# Tuning a nanobody against a Polaribacter peptidase S9A domain protein

The starting design was a 118-residue nanobody that sat with all three CDR loops against its target, a peptidase S9A N-terminal domain-containing protein from *Polaribacter filamentus*.

Target: MGRKKIAISITSQDKEISEIIILDIPSKTRSSEVIKNCWPSGIGGIHWLPDNSGLIYTHIPEIDKNSKNYILNTASVIYKLGDSPKNSKTLFSKTNNPELDLKSKDFCIIYFWNQTDKYLIAKVGGIGFKDYYYAPVNSITNKKIQWKPLFKKNIK

Starting design: QVQLVESGGGLVQAGGSLRLSCVVSGSISRFYVRGWYRQAPGKQRELVAAIDFGGITDYVDSVKGRFTISKDNAKKTVYLQMNSLKPEDTADYFCNLGSLGPFDEYVWGQGTQVTVSS

Co-folded model of the target and the binder:
Amino acid sequence: MGRKKIAISITSQDKEISEIIILDIPSKTRSSEVIKNCWPSGIGGIHWLPDNSGLIYTHIPEIDKNSKNYILNTASVIYKLGDSPKNSKTLFSKTNNPELDLKSKDFCIIYFWNQTDKYLIAKVGGIGFKDYYYAPVNSITNKKIQWKPLFKKNIK
Amino acid sequence: QVQLVESGGGLVQAGGSLRLSCVVSGSISRFYVRGWYRQAPGKQRELVAAIDFGGITDYVDSVKGRFTISKDNAKKTVYLQMNSLKPEDTADYFCNLGSLGPFDEYVWGQGTQVTVSS
Repeated sequence: MGRKKIAISITSQDKEISEIIILDIPSKTRSSEVIKNCWPSGIGGIHWLPDNSGLIYTHIPEIDKNSKNYILNTASVIYKLGDSPKNSKTLFSKTNNPELDLKSKDFCIIYFWNQTDKYLIAKVGGIGFKDYYYAPVNSITNKKIQWKPLFKKNIK
Repeated sequence: QVQLVESGGGLVQAGGSLRLSCVVSGSISRFYVRGWYRQAPGKQRELVAAIDFGGITDYVDSVKGRFTISKDNAKKTVYLQMNSLKPEDTADYFCNLGSLGPFDEYVWGQGTQVTVSS
């Protein structure tokens, strides 16, 4: 099935928070939903599912920027086309993955290497060395993904 | 390509101050961590200060309260304000940017020398 929709990530120059707009190519219309508080596309973490049923992106919770609030508790989520972004399912976060001992300041990012990947890669970002995990792509339908370590600590 | 150019190093008396700048060619917004490292002769390179894209900072204990890292995304610049300098701060100082792409990309500058005389 050919691609009928594209996702457009919109970030003002040198801003660190973006929005995603979904455009329907045949009708030349955009979805009424705007996905807000997204990680900028330039650093990755925005991916179509292989079947084009939705997007994986990194959600940045709303933060009061006037109080020097930090970017905390980021989560990789799956947005299903046709749903509200507020209903997106969390795939990788400190809250959902307490067994991984993540910190609130850790960035929780999911990547694919390419379109044919059978595995999700979860990457913990932040200051210093951070861990990588993996899980099968089909595990996104589970209530909770069981993330497995990809690399040993202290790998150079 | 992203390139980093450090400036602001030099010779300073103990107790003095210097401000290092790291100017980025290209977009700085794709880098999740920005940092300063230093390397003294015969020693391993060590992290001095880091700031993530969310604004959280971290410092090596020996510089806490004396050094401040900051960023200015509009100027594509990362700063290190160094106050109350000590002879043990003498080193080459390097700017570093870390990207979160599917394969980590780390960008280093060429360094700027800081010499603190007693």

All structures and binding effects here were computed rather than measured. Numbering is sequential along each chain, and residues are the nanobody's unless marked as the target's.

In CDR1, Arg30 lay against target Gly42 and Ile43. CDR2 covered target Trp39, Phe107 and Ile127, while CDR3 reached target Tyr111 and Trp113. Salt bridges joined Arg34 and Lys71 to target Glu16, and Asp104 to target Lys123.

## Mutant 1

Changing serine 29 to lysine and tyrosine 32 to tryptophan gave a predicted loss against the start. Ser29 had grazed target Ile43, and Tyr32 had rested on target Gly126. The bulkier pair may have fitted poorly, but no reliable pose emerged.

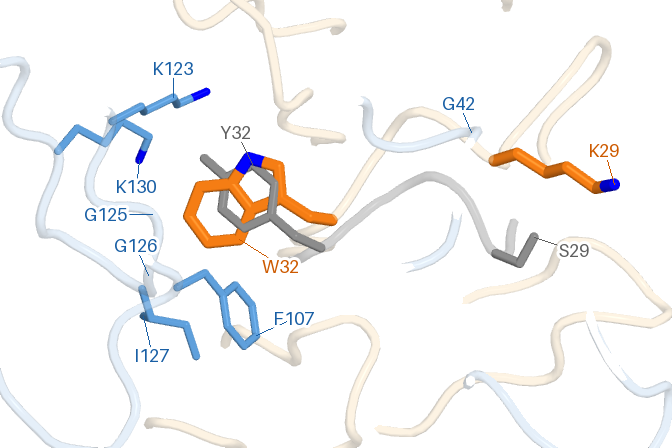
Tyrosine 32 to tryptophan and serine 29 to lysine near target Gly42 and Gly126, with old side chains gray, new ones orange and target residues blue. Throughout, dashed lines are the polar contacts of just the one model drawn; a bond that most other predictions lack is treated as absent in the text.

## Mutant 2

Tyrosine 32 to isoleucine with glycine 54 to tyrosine underperformed the start in silico. The complex was uncertain, but Gly54 had sat close to target Tyr70, Ile71 and Phe107, perhaps leaving little room for a ring.

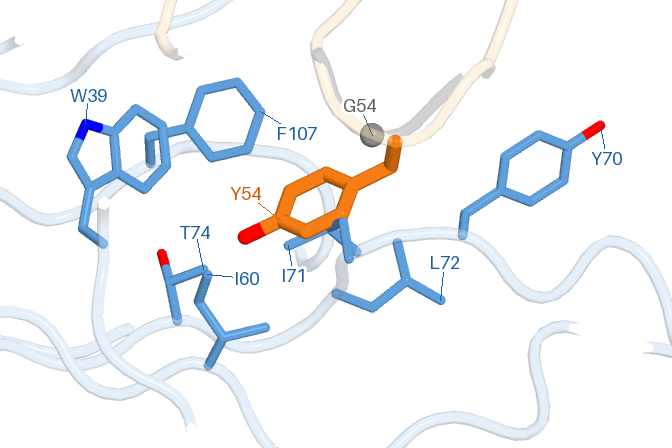
Glycine 54 to tyrosine, overlaid on the earlier pose, near target Tyr70 and Ile71.

## Mutant 3

Phenylalanine 53 to leucine plus proline 102 to isoleucine brought a predicted gain and became the current lead. Leu53 stayed against target Glu16, Trp39 and Ile71 but left target Phe107. Ile102 still met target Tyr111 and added a backbone hydrogen bond to target Tyr132. Removing proline frees a backbone amide and may have relaxed CDR3, though neither change was tested alone.

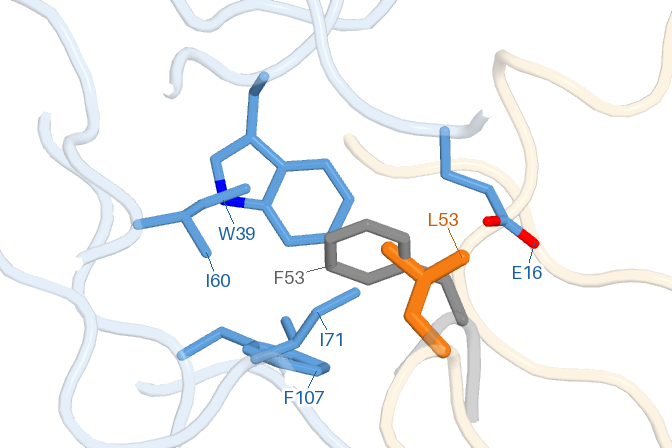
Phenylalanine 53 to leucine among target Trp39, Ile71 and Phe107.

## Mutant 4

For arginine 30 to valine and aspartate 52 to isoleucine, the predicted effect was negative. Val30 lost the arginine's contact with target Ile43, possibly for lack of reach. Ile52 merely retained the aspartate's partners, target Phe107 and Ile127.

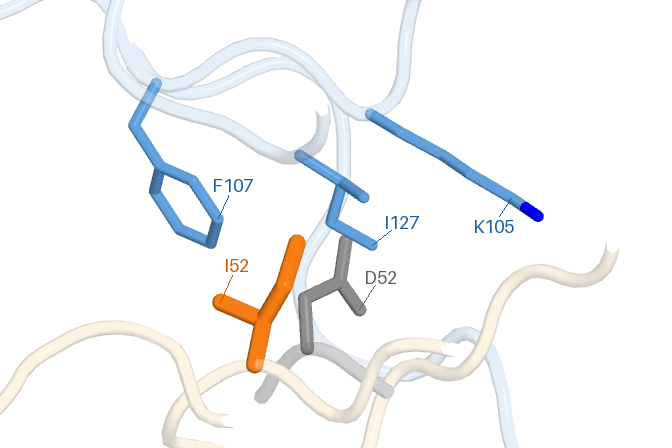
Aspartate 52 to isoleucine beside target Phe107 and Ile127.

## Mutant 5

With glycine 54 to leucine and isoleucine 102 to asparagine, the nanobody was predicted to bind worse. It could not be placed reliably. Crowding near target Tyr70 and Ile71, or poorer hydrophobic contact with target Tyr111, might have contributed.

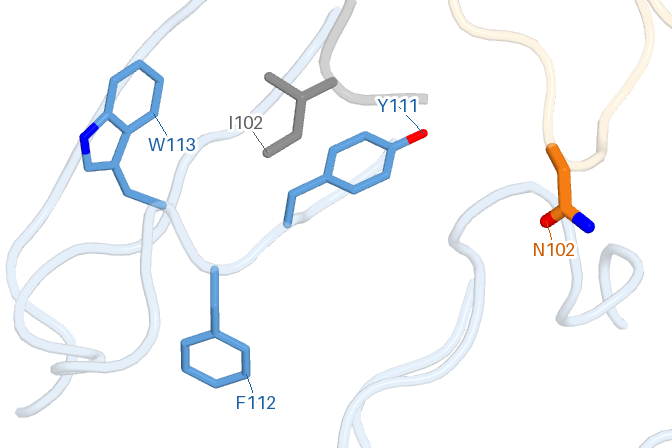
Isoleucine 102 to asparagine, overlaid on the earlier pose, near target Tyr111 and Trp113.

## Mutant 6

Arginine 30 to isoleucine and serine 99 to glycine produced a large predicted loss. Both original residues had touched target Ile43, the serine only lightly. Glycine may also have loosened CDR3, but there was no dependable structure to check.

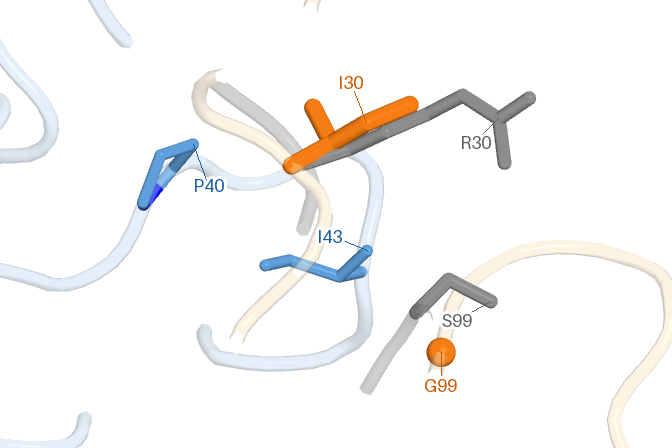
Arginine 30 to isoleucine and serine 99 to glycine, overlaid on the earlier pose, near target Pro40 and Ile43.

## Mutant 7

Glycine 54 to aspartate with leucine 100 to valine underperformed the current lead in silico. Leu100 had nestled against target Trp39, Ile43 and Ile109. With the pose unresolved, shortening it could not be separated from adding charge beside target Tyr70 and Ile71.

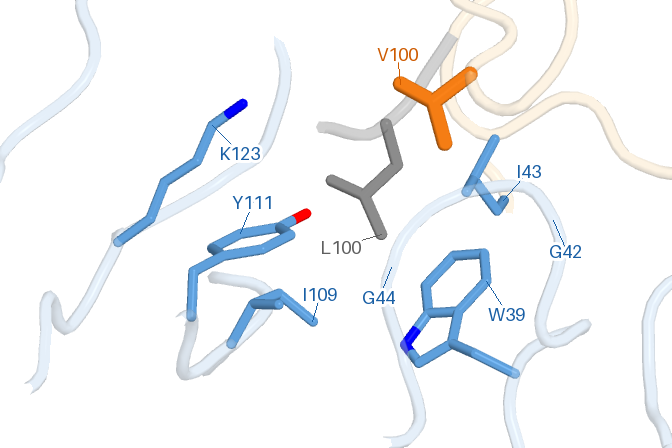
Leucine 100 to valine, overlaid on the earlier pose, near target Trp39, Ile43 and Ile109.

## Mutant 8

Alanine 50 to tryptophan plus aspartate 58 to leucine had a strongly negative predicted effect. Both CDR2 positions had leaned on target Ile127. An indole could be too large for the alanine's space, although no trustworthy pose confirmed that.

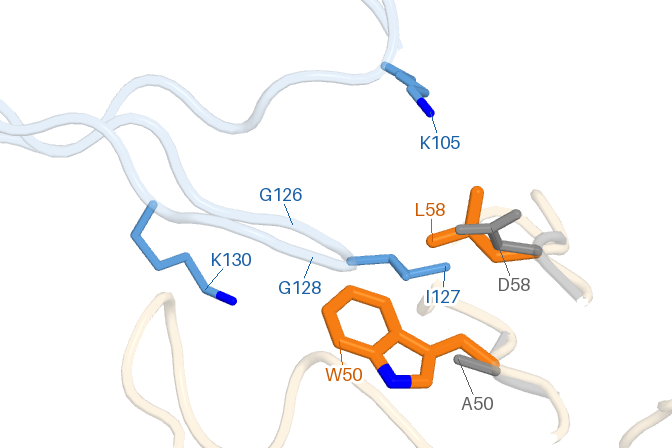
Aspartate 58 to leucine and alanine 50 to tryptophan, overlaid on the earlier pose, near target Lys105 and Ile127.

## Mutant 9

Glycine 98 to glutamine with leucine 100 to valine outperformed the current lead in silico and replaced it. Gln98 now brushed target Gly126, while Val100 made lighter contacts than the leucine. The benefit may have been indirect: Val33 settled against target Gly126, and Tyr32 hydrogen-bonded to that glycine's backbone. Val100 had also appeared in mutant 7, so its companion change evidently mattered.

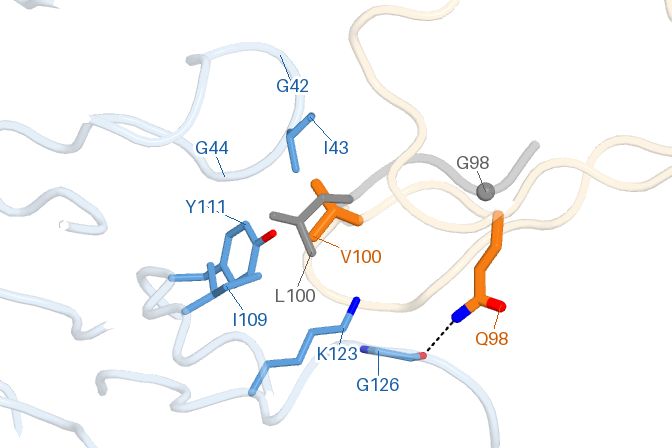
Leucine 100 to valine and glycine 98 to glutamine near target Ile43, Tyr111 and Gly126.

## Mutant 10

Changing aspartate 52 to phenylalanine and valine 100 to alanine led to a predicted loss. Phe52 added contact with target Gly126, and Ala100 made a backbone hydrogen bond to target Tyr111. However, Val33 came away from target Gly126 and Ile127, perhaps displaced by the ring.

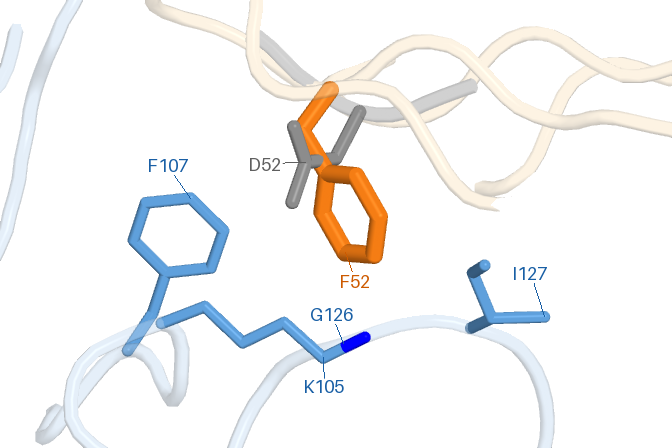
Aspartate 52 to phenylalanine beside target Phe107, Gly126 and Ile127.

## Mutant 11

The mutant carrying phenylalanine 31 to tyrosine and leucine 53 to aspartate was predicted to bind far worse. Its placement was uncertain. Phe31 had only skimmed target Ile43, whereas Leu53 had covered target Trp39, where a carboxylate would probably be costly to bury.

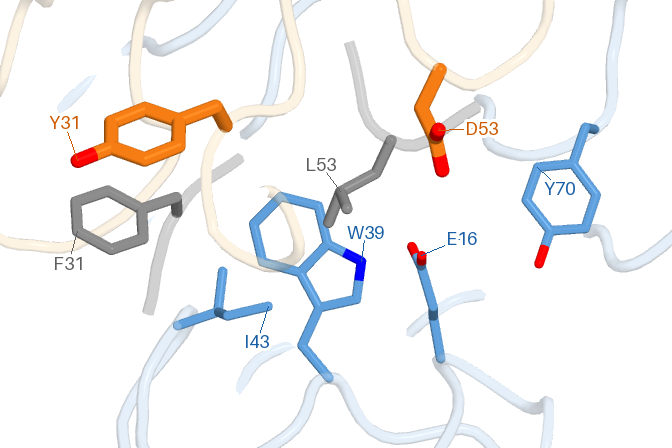
Leucine 53 to aspartate and phenylalanine 31 to tyrosine near target Trp39 and Ile43.

## Mutant 12

Aspartate 52 to leucine and isoleucine 56 to tyrosine had a positive predicted effect, making this the current lead. Leu52 kept target Ile127 and traded target Phe107 for target Lys105. Tyr56 spanned target Leu72 and Lys105, and Asp58 gained a salt bridge to that lysine. This arrangement plausibly suited both lysine's hydrocarbon stem and its charged tip.

The nanobody also shifted, bringing framework Tyr37 onto target Ile155 and framework Leu47 onto target Ile127.

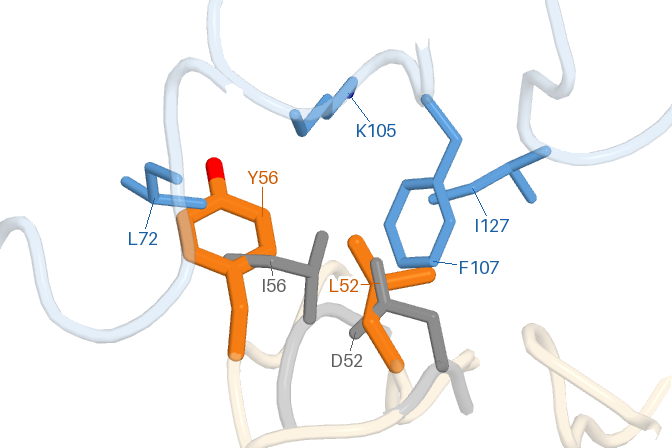
Aspartate 52 to leucine and isoleucine 56 to tyrosine among target Leu72, Lys105 and Ile127.

## Mutant 13

Leucine 52 to proline plus aspartate 58 to glutamate gave a predicted loss. Pro52 touched target Phe107 in place of target Lys105, and Glu58 lost the salt bridge despite keeping the charge. A looser hold on that lysine was a plausible cause.

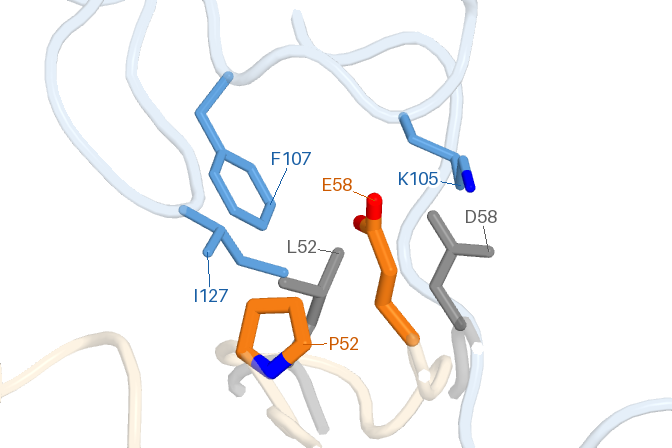
Leucine 52 to proline and aspartate 58 to glutamate near target Lys105 and Ile127.

## Mutant 14

Tyrosine 32 to threonine with tyrosine 106 to lysine underperformed in silico. Thr32 kept target Phe107 and added target Ile43. Lys106 hydrogen-bonded to the backbone of target Lys156, but positions 37, 106 and 108 all left target Ile155, suggesting that the aromatic cluster was worth more.

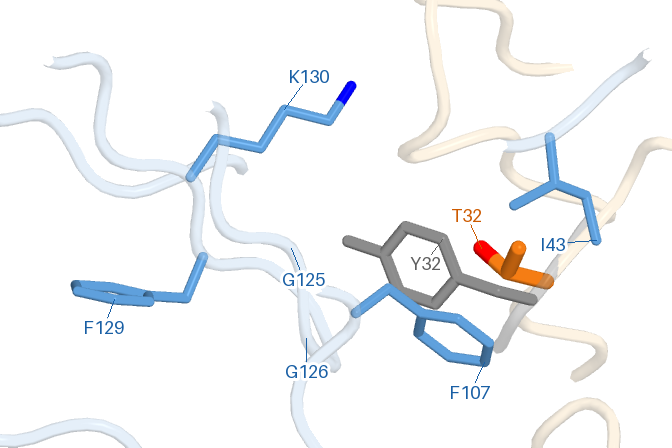
Tyrosine 32 to threonine near target Ile43 and Phe107.

## Mutant 15

For isoleucine 102 to proline and tyrosine 106 to arginine, the predicted effect was negative. In a shifted pose, Pro52's position kept its leucine while Pro102 gained packing against target Tyr111 and Trp113. Arg106 only grazed target Gly128, and the cluster around target Ile155 again came apart, which probably outweighed that gain.

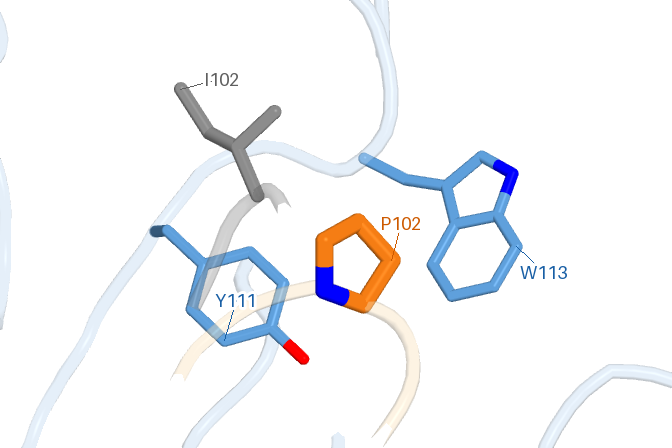
Isoleucine 102 to proline near target Tyr111 and Trp113, with the old binder overlaid on the new pose.

## Mutant 16

Isoleucine 102 to proline with aspartate 104 to tryptophan caused a large predicted loss. The pose moved, and Pro102 again met target Tyr111 and Trp113. Trp104 lay against target Lys123, Phe129 and Tyr132, but this packing apparently could not replace the aspartate's salt bridge to that lysine and hydrogen bond to that tyrosine.

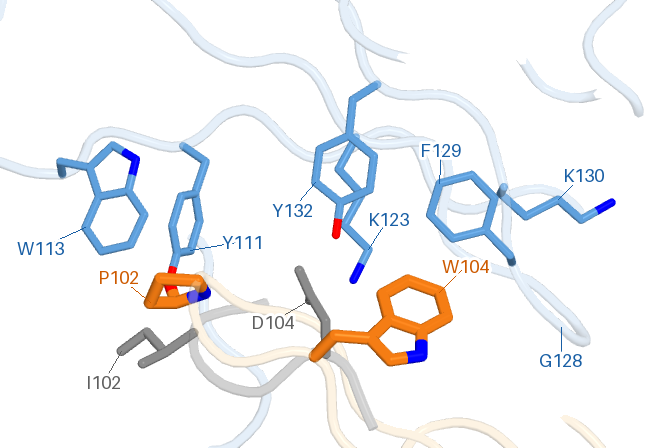
Aspartate 104 to tryptophan and isoleucine 102 to proline near target Tyr111, Lys123 and Tyr132.

## Mutant 17

After changing glycine 54 to aspartate and glutamine 98 to leucine, the nanobody was predicted to bind much worse. In the current lead, Gln98 hydrogen-bonded to the backbone of target Gly128, which a leucine side chain cannot do. Asp54 may also have hurt, and no convincing pose emerged to distinguish the two.

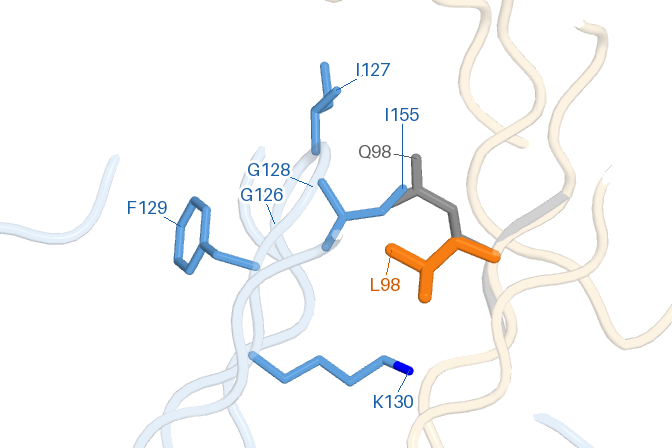
Glutamine 98 to leucine, overlaid on the earlier pose, near target Gly128 and Lys130.

## Mutant 18

Valine 33 to glycine plus glutamine 98 to glutamate underperformed by a wide margin in silico. Gly33 lost the valine's contact with target Ile127. Glu98 exchanged the hydrogen bond to target Gly128 for a salt bridge with target Lys130, while Asp58 lost its bridge to target Lys105. The new ion pair seemingly could not compensate.

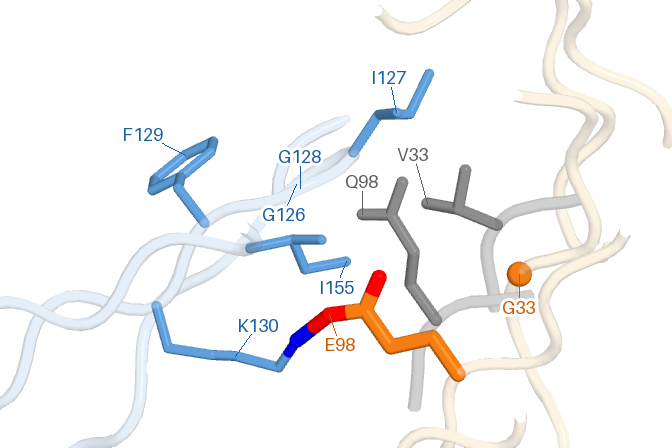
Glutamine 98 to glutamate and valine 33 to glycine near target Ile127, Gly128 and Lys130.

## What this target wants from a binder

Mutant 12 was the best design overall, predicted to bind far better than the start, with moderate confidence in its modelled interface. It carried Leu53 and Ile102 from mutant 3, Gln98 and Val100 from mutant 9, and its own Leu52 and Tyr56.

Final design: QVQLVESGGGLVQAGGSLRLSCVVSGSISRFYVRGWYRQAPGKQRELVAAILLGGYTDYVDSVKGRFTISKDNAKKTVYLQMNSLKPEDTADYFCNLQSVGIFDEYVWGQGTQVTVSS

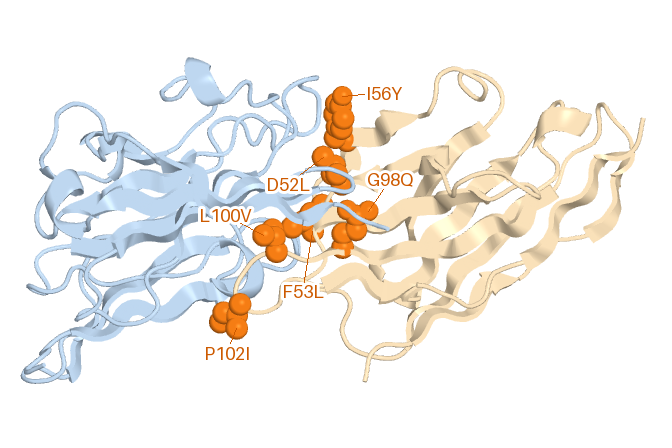
The final complex, with the target pale blue, the binder pale orange and side chains differing from the start as orange spheres.

Because changes came in pairs, single-position preferences are inferences. The predictions favored aliphatic side chains at 33, 47, 50 and 52 around target Ile127, leucine at 53 on target Trp39, and aromatics at 37, 106 and 108 around target Ile155. They also favored well-placed polar partners: Asp58, alongside Tyr56, for target Lys105; Gln98 for the backbone of target Gly128; and Asp104 for target Lys123 and Tyr132.

The predictions argued against replacing Gly54 or Arg30, putting tryptophan at 50 or 104, and introducing charge at 53 or 106. New contacts often failed to pay off when established ones were lost.